Antibody Fv design against a Rhodococcus KTSC domain protein

The target is a KTSC domain-containing protein from Rhodococcus. The binding site spans a helical surface, the neighbouring strands and their connecting loops.

Target sequence: MHLTPIRSRNVRAVGYHPGSRTLAVAFHSGGTYEYYDVAQVLFDELTNSVPRPWTRVGAAVKRHGCAPIRASLR

Starting Fv: VH: QVQLVQSGPEVKKPGASVKVSCKASGYTFTDHATSWVRQAPGQGLEWLGWIDAKIGDTNYAQKFQGRVTMTTDTSTSTASMELRSLRSDDTAVYYCARNGPLDDDDPPSANRNWFDPWGQGTLVTVSS VL: DIQMTQSPVSLSASVGDRVTITCRASQSVNKNLNWYQQKPGRAPKLLIYYASNLQTGGPSRFSGRGSETEFSLTISSLQPEDFATYYCQQTLRSPLTFGQGTKLEIK

Structure prediction before any mutation:
Amino acid sequence: MHLTPIRSRNVRAVGYHPGSRTLAVAFHSGGTYEYYDVAQVLFDELTNSVPRPWTRVGAAVKRHGCAPIRASLR
Amino acid sequence: QVQLVQSGPEVKKPGASVKVSCKASGYTFTDHATSWVRQAPGQGLEWLGWIDAKIGDTNYAQKFQGRVTMTTDTSTSTASMELRSLRSDDTAVYYCARNGPLDDDDPPSANRNWFDPWGQGTLVTVSS
Amino acid sequence: DIQMTQSPVSLSASVGDRVTITCRASQSVNKNLNWYQQKPGRAPKLLIYYASNLQTGGPSRFSGRGSETEFSLTISSLQPEDFATYYCQQTLRSPLTFGQGTKLEIK
Repeated sequence: MHLTPIRSRNVRAVGYHPGSRTLAVAFHSGGTYEYYDVAQVLFDELTNSVPRPWTRVGAAVKRHGCAPIRASLR
Repeated sequence: QVQLVQSGPEVKKPGASVKVSCKASGYTFTDHATSWVRQAPGQGLEWLGWIDAKIGDTNYAQKFQGRVTMTTDTSTSTASMELRSLRSDDTAVYYCARNGPLDDDDPPSANRNWFDPWGQGTLVTVSS
Repeated sequence: DIQMTQSPVSLSASVGDRVTITCRASQSVNKNLNWYQQKPGRAPKLLIYYASNLQTGGPSRFSGRGSETEFSLTISSLQPEDFATYYCQQTLRSPLTFGQGTKLEIK
């Protein structure tokens, strides 16, 4: 899964795999997490260049179950 | 006062659909997801899914995927749940409930999916 | 699915008794575990959230503890209004599963 940088105080980059409905989020504080059962619309909101993406949808993302992953992404 | 008020009881035949509505008041509807939970007579609680009112994010329990549709109307602060292809074992009280508030500052693995408050419940009876 | 197993399923106790109800998850849920109280004919009511936080306005005789896979709800001194069914709920992974319930009855 490829991570795309975004402009956010909390999040360095995000990636999405539509087949598994899995959102990856790399945080500036360190750590990368996969969030499960995430709809495409949440990834689109994170990557649409509208300001403050994590402020707008971060809490919604965090409603989904997650697990930490090794940050081997770009 | 924070409250959720649900539509009245329904009686349906197998194969029909039912739509239960849940009107929210006393809070900012778009700050919360709304969950749906059912309880068959004398049984425990079963979660069906949630819908986030702000962005339309949904998460359905896999058991109901393909049979359930959840929607919101932010102009009336109303959540709705439609269950299709009803069977007799769908007979239950259906509750809506408010998930905890959104907070983008929470730790990555914390979530706010506790339910408070709950609606009064809607009895749906499916009988042949 | 994460299975939530409550123990005991049913319990008889007297006013003034100390009661502990347990909830076990089939896999770790960290602290994403809530407790609800339900009286007959009524909707459930949130009692404890995030394993150990008492909901605002809840009686101080209720406490929750635990993490990962093992959790408990303790009532330090039963009152007449505490006779109800209690449910645990995990919220880490979809589907958000409940325990089967613990019915607490008057002895």

Antibody residues are marked VH or VL and numbered sequentially along each chain; unmarked residues belong to the target. Every structure and outcome here reflects a computational model's view of the interface, and none comes from the bench.

At the start, the VH loops gather around target K62, R63 and H64, where a helix ends, while VL reaches Y36 and C66. Each mutant is built from and compared with the reference, meaning the best design so far.

1. VH P107→L replaces a CDR-H3 proline that only grazes K62. With this swap, the complex is predicted to form about as readily. Leucine makes the same faint contact, which suggests that the rigid proline ring is not essential here. The starting design stays the reference.

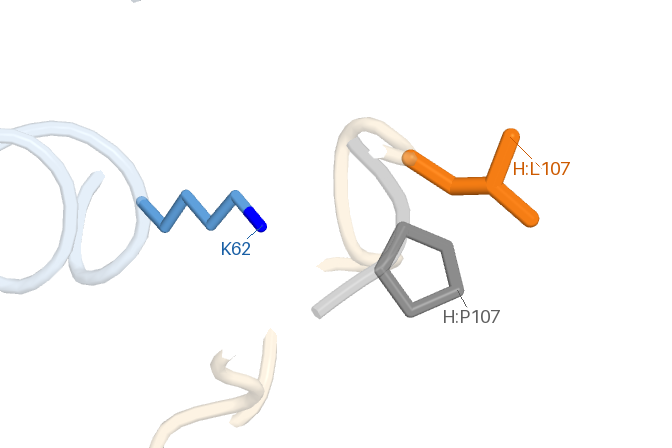
VH P107→L beside target K62, with the old side chain in gray, the new one in orange and the target in blue. These views use one predicted model apiece and draw its polar contacts as dashes; the text goes by what most predictions agree on, which may be fewer bonds.

2. VH N111→L changes a CDR-H3 asparagine that rests against R63. The model expects binding to hold. Leucine finds no lasting contact and the Fv shifts, so that VH I55 trades L42 for A60 and the backbone of VH D31 bonds to R63 in place of VH G100. Gains and losses appear to cancel, and the swap is dropped.

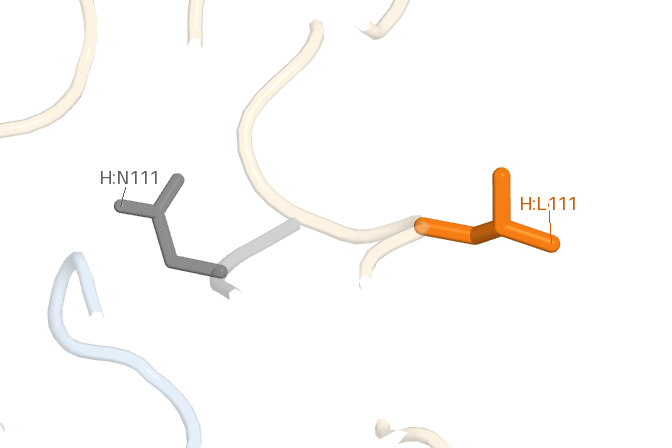
VH N111→L, with the old binder overlaid on the new pose and no target residue near enough to draw.

3. VH D106→S shortens a CDR-H3 aspartate that lies against K62 and shares a backbone hydrogen bond with it. Predicted binding holds. Serine only brushes K62, but VL L92 gains contact with Y36 and G65, which may make up the difference. The reference is unchanged.

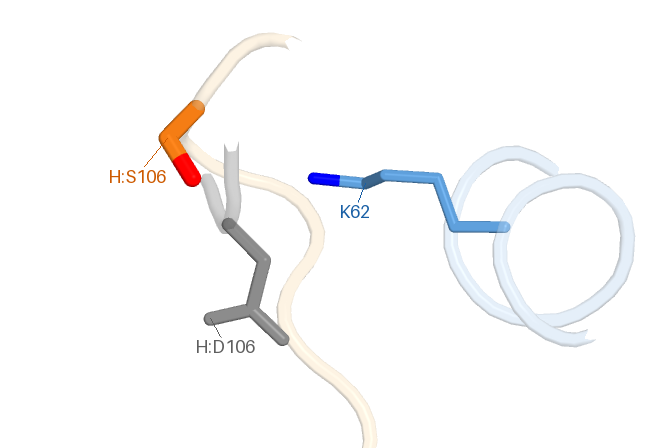
VH D106→S beside target K62.

4. VH D52→I replaces the CDR-H2 aspartate that forms a salt bridge with R63. The modelled complex forms about as readily. Isoleucine sits against A60 and R63, so nonpolar contact plausibly stands in for the lost charge pair. The aspartate stays.

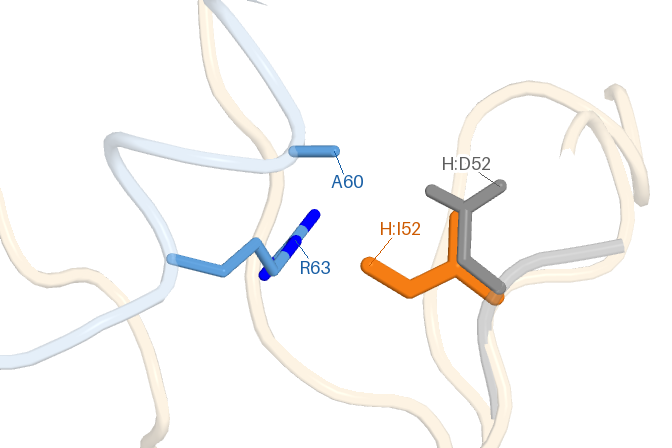
VH D52→I with target A60 and R63.

5. VH D106→L puts a hydrophobic side chain in place of the aspartate that contacts K62. The model expects little change in binding. Leucine has no stable partner, and the Fv moves with the same kinds of contact trades as in mutant 2. Taken with the serine result, this suggests that the starting design does not depend on this acid. The swap is not kept.

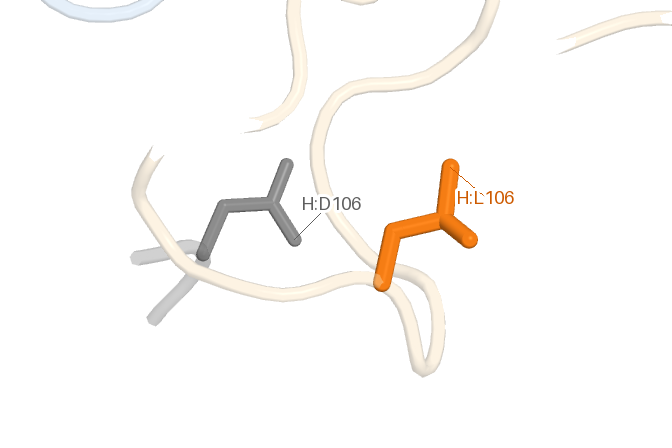
VH D106→L, with the old binder overlaid on the new pose and no target residue in drawing range.

6. VL N30→R lengthens a CDR-L1 residue that has no lasting contact with the target. Predicted binding improves greatly. Arginine reaches A67 on a target strand, and the Fv settles into a new pose. VH I55 and VH D57 now meet A60 and the VH D31 backbone bonds to R63, while hydrogen bonds from VH K54 to R56 and from VH D104 to W54 go. The long side chain probably gives VL an extra foothold, though its own contact cannot be separated from the repositioning. This mutant becomes the reference.

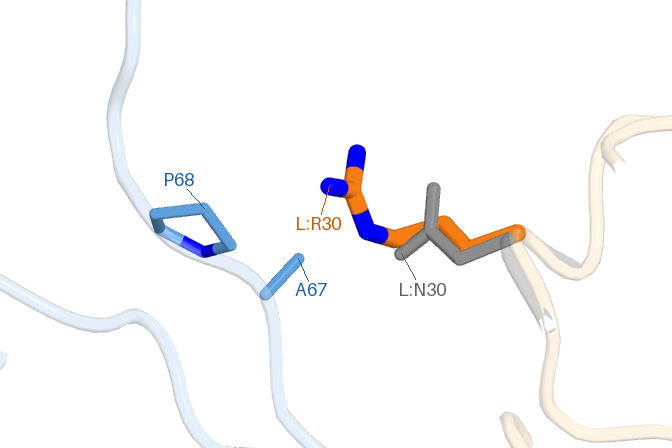
VL N30→R with target A67 and P68, the old binder overlaid on the new pose.

7. VH D57→Y changes a CDR-H2 aspartate that touches A60 and hydrogen-bonds to H64. The complex is predicted to form far more readily. Tyrosine keeps the bond to H64, adds one to the A39 backbone, and lies against A39, L42, A60 and H64. The likely reason is that its ring covers a largely nonpolar patch, poorly suited to a short acid, while its hydroxyl still serves polar partners. The swap joins the reference.

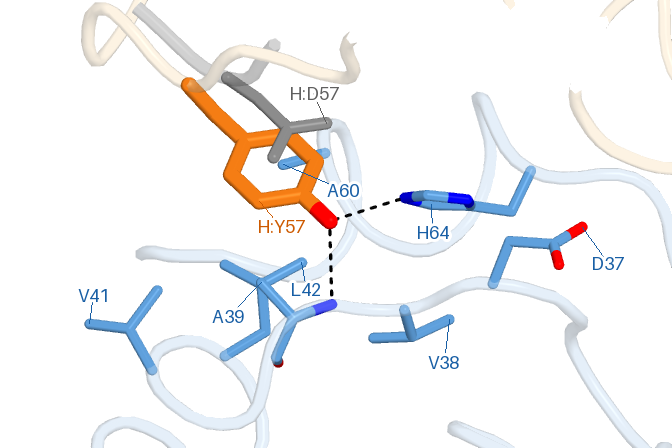
VH D57→Y among target residues including A39, V41, L42, A60 and H64.

8. VL Q55→H alters a CDR-L2 glutamine that makes no steady contact with the target. The model expects binding to hold. Histidine makes none either, presumably because the position lies outside the interface. The glutamine stays.

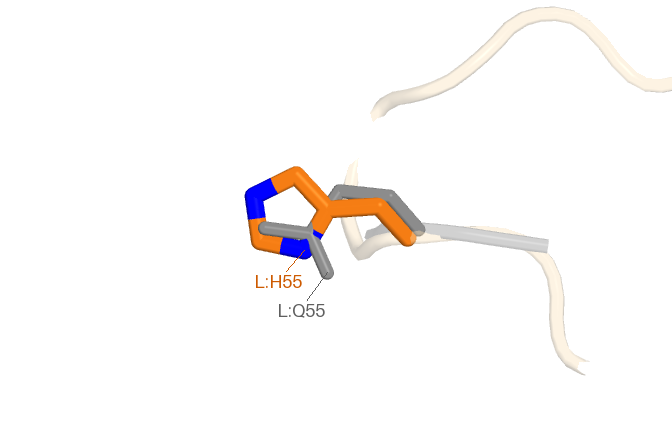
VL Q55→H, with no target residue close enough to show.

9. VL L96→W enlarges a CDR-L3 leucine that has no regular target partner. Computed binding improves. Tryptophan only skims R63 and G65, but contacts appear between VH D52 and R63, VH Y57 and V41, and VL L92 and C66. Meanwhile VH G100 and VH N113 lose hydrogen bonds to R63, and VH N59 eases off H64. The benefit may be indirect, with the bulky ring adjusting how neighbouring loops sit. This swap is carried forward.

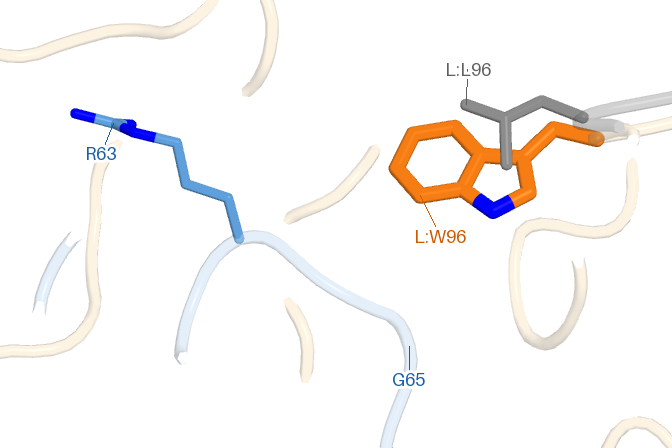
VL L96→W with target R63 and G65.

10. VH N113→W enlarges a CDR-H3 asparagine that now lightly touches R63, H64 and G65. The complex is predicted to form far less readily. Tryptophan presses against R63, but VH A33 loses its contact there, VH D103 loses its backbone bond to K62, and VL L92 leaves C66. The ring probably crowds the centre of the interface, at a cost that new VH P108 contacts with F27 and Y33 do not cover. The swap is discarded.

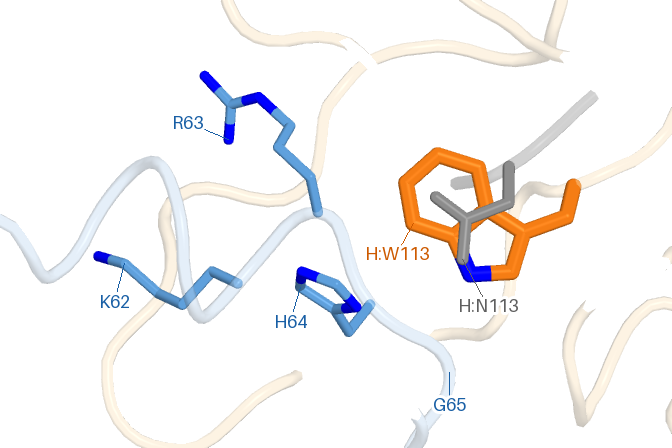
VH N113→W with target K62, R63, H64 and G65.

11. VH H32→K replaces a CDR-H1 histidine at the fringe of R63. The model expects binding to stay level. Lysine is just as marginal, and its charge seems too far from the arginine to matter. The reference stands.

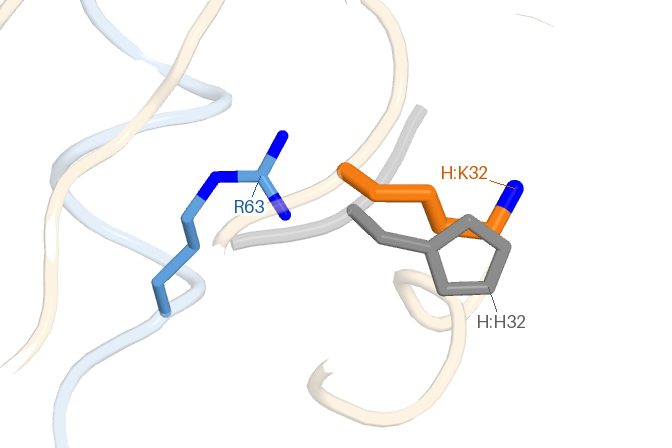
VH H32→K near target R63.

12. VH N59→S trims a CDR-H2 asparagine in faint contact with D37 and H64. Predicted binding holds. Serine brushes only D37, so the light touch on H64 apparently contributes little. The swap is not adopted.

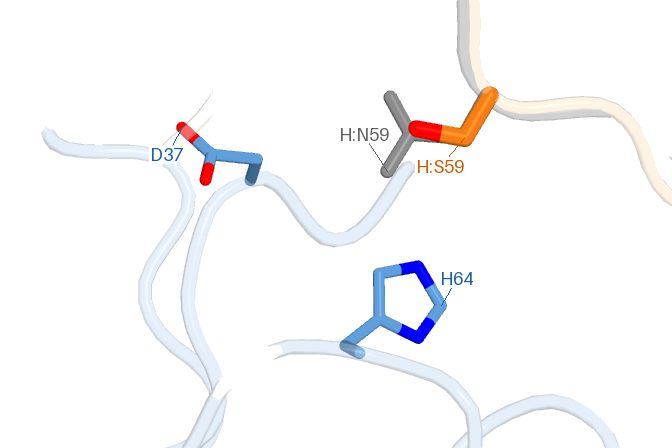
VH N59→S with target D37 and H64.

13. VH D31→H removes a CDR-H1 acid that only grazes R63 in the current reference. The modelled complex forms about as readily. Histidine grazes R63 too, suggesting that a negative charge is not needed here. The aspartate stays.

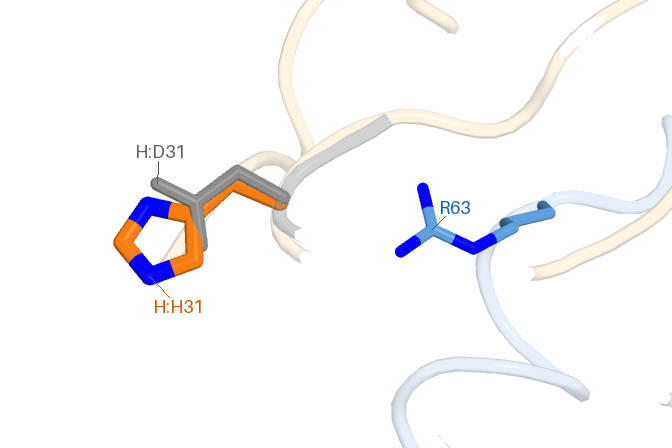
VH D31→H near target R63.

14. VH L102→E puts an acid in place of a CDR-H3 leucine that lies across A59, K62 and R63. The model expects binding to hold. Glutamate keeps only A59, and VH A33 loses R63 while VH P108 gains F27. Attraction to the nearby basic residues might offset the lost packing, but no new salt bridge appears to support that idea. The leucine stays.

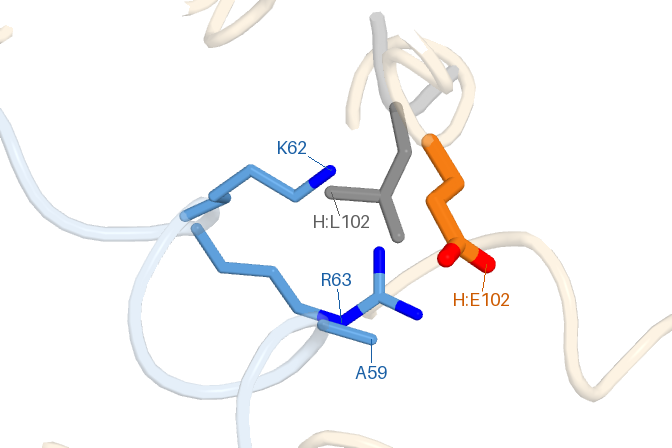
VH L102→E with target A59, K62 and R63.

15. VH D31→E lengthens the CDR-H1 acid at the edge of R63. Computed binding is about the same. Glutamate still makes only glancing contact, so the extra reach seems to offer nothing. The reference is unchanged.

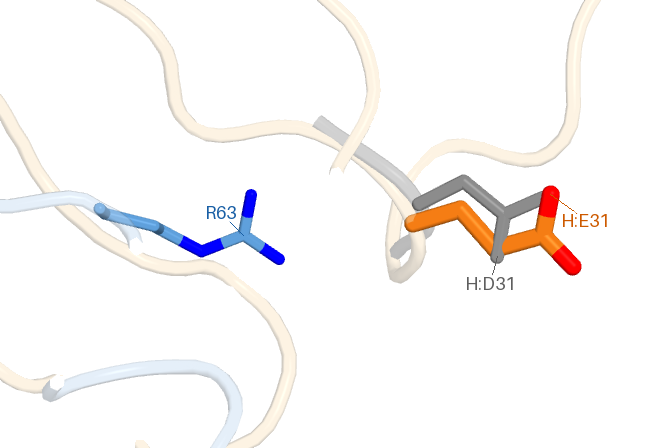
VH D31→E near target R63.

16. VL L92→I reshapes a CDR-L3 leucine that rests on Y36, G65 and C66. The complex is expected to form about as readily. Isoleucine, which branches closer to the backbone, retains only Y36. A new backbone hydrogen bond from VH D105 to K62 may compensate. The swap is left out.

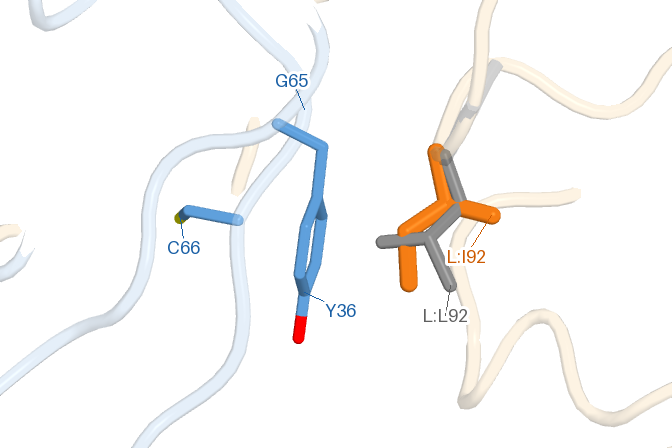
VL L92→I with target Y36, G65 and C66.

17. VH D31→N turns the acid that skims R63 into a neutral amide. The model expects binding to hold. The new residue makes a backbone hydrogen bond to R63, but the level results with histidine, glutamate and asparagine suggest that this side chain matters little. The reference stands.

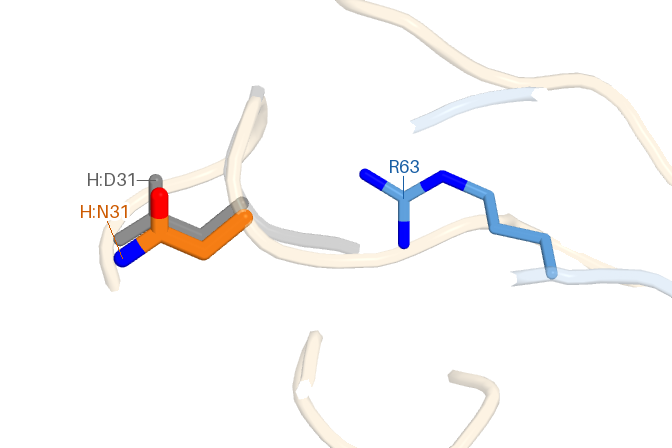
VH D31→N near target R63.

18. VL S94→G strips the side chain from a CDR-L3 serine that touches D37 and bonds to it through the backbone. Predicted binding holds. Glycine loses the packing but keeps the hydrogen bond, which needs no serine side chain and may be the more useful part. The serine stays.

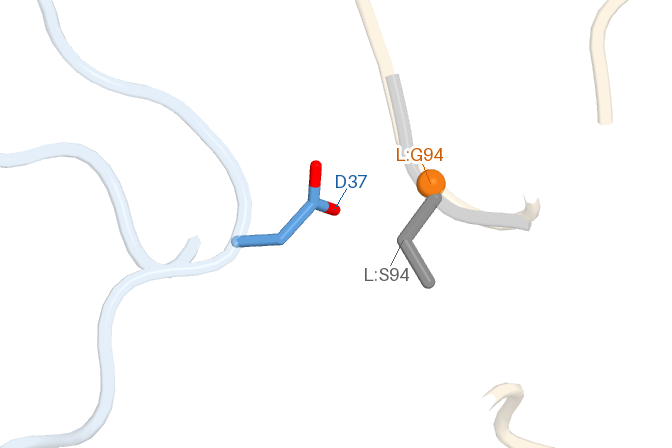
VL S94→G beside target D37.

The best design overall is mutant 9, which carries VL N30→R, VH D57→Y and VL L96→W. It is predicted to bind far better than the start, and its interface is modelled with confidence.

Final Fv: VH: QVQLVQSGPEVKKPGASVKVSCKASGYTFTDHATSWVRQAPGQGLEWLGWIDAKIGYTNYAQKFQGRVTMTTDTSTSTASMELRSLRSDDTAVYYCARNGPLDDDDPPSANRNWFDPWGQGTLVTVSS VL: DIQMTQSPVSLSASVGDRVTITCRASQSVRKNLNWYQQKPGRAPKLLIYYASNLQTGGPSRFSGRGSETEFSLTISSLQPEDFATYYCQQTLRSPWTFGQGTKLEIK

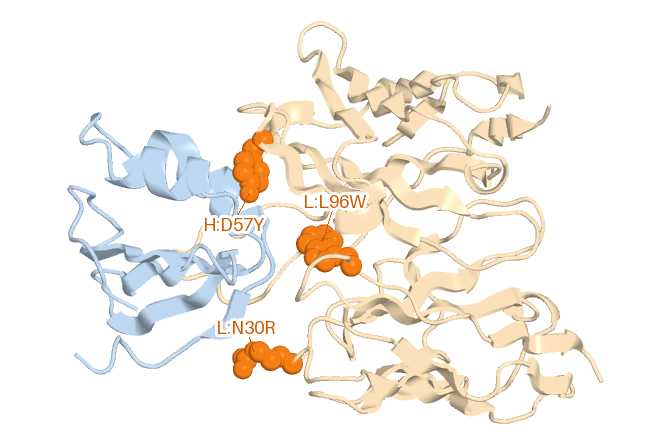
The final complex, with the target in pale blue, the binder in pale orange and the side chains that differ from the start as orange spheres.

The predictions favor a binder that surrounds target R63 and extends onto the surfaces on either side. The largest gains come from a long arginine at VL position 30, reaching A67 and P68, and a tyrosine at VH position 57, covering A39, V41, L42 and A60 while hydrogen-bonding to H64 and the A39 backbone. A bulky tryptophan at VL position 96 adds a smaller gain, probably by supporting nearby loops.

In the final model, VH A33, VH W50 and VH L102 supply nonpolar surface around R63, and VH D52 supplies its countercharge. VL L92, VL R93 and VL S94 hold the stretch at Y36 and D37, and VH P107 lies on F27 and Y33. VH D106 forms a salt bridge with K62 and hydrogen-bonds to N10 and W54; its tolerance of swaps is known only for the starting design.

The predictions argue against tryptophan at VH position 113, where the small asparagine appears to leave room for surrounding contacts. They also offer little reward for changing peripheral residues in CDR-H1 or CDR-L2, or for simply adding or removing charge near R63. Side chains that extend the footprint without crowding its centre fare best.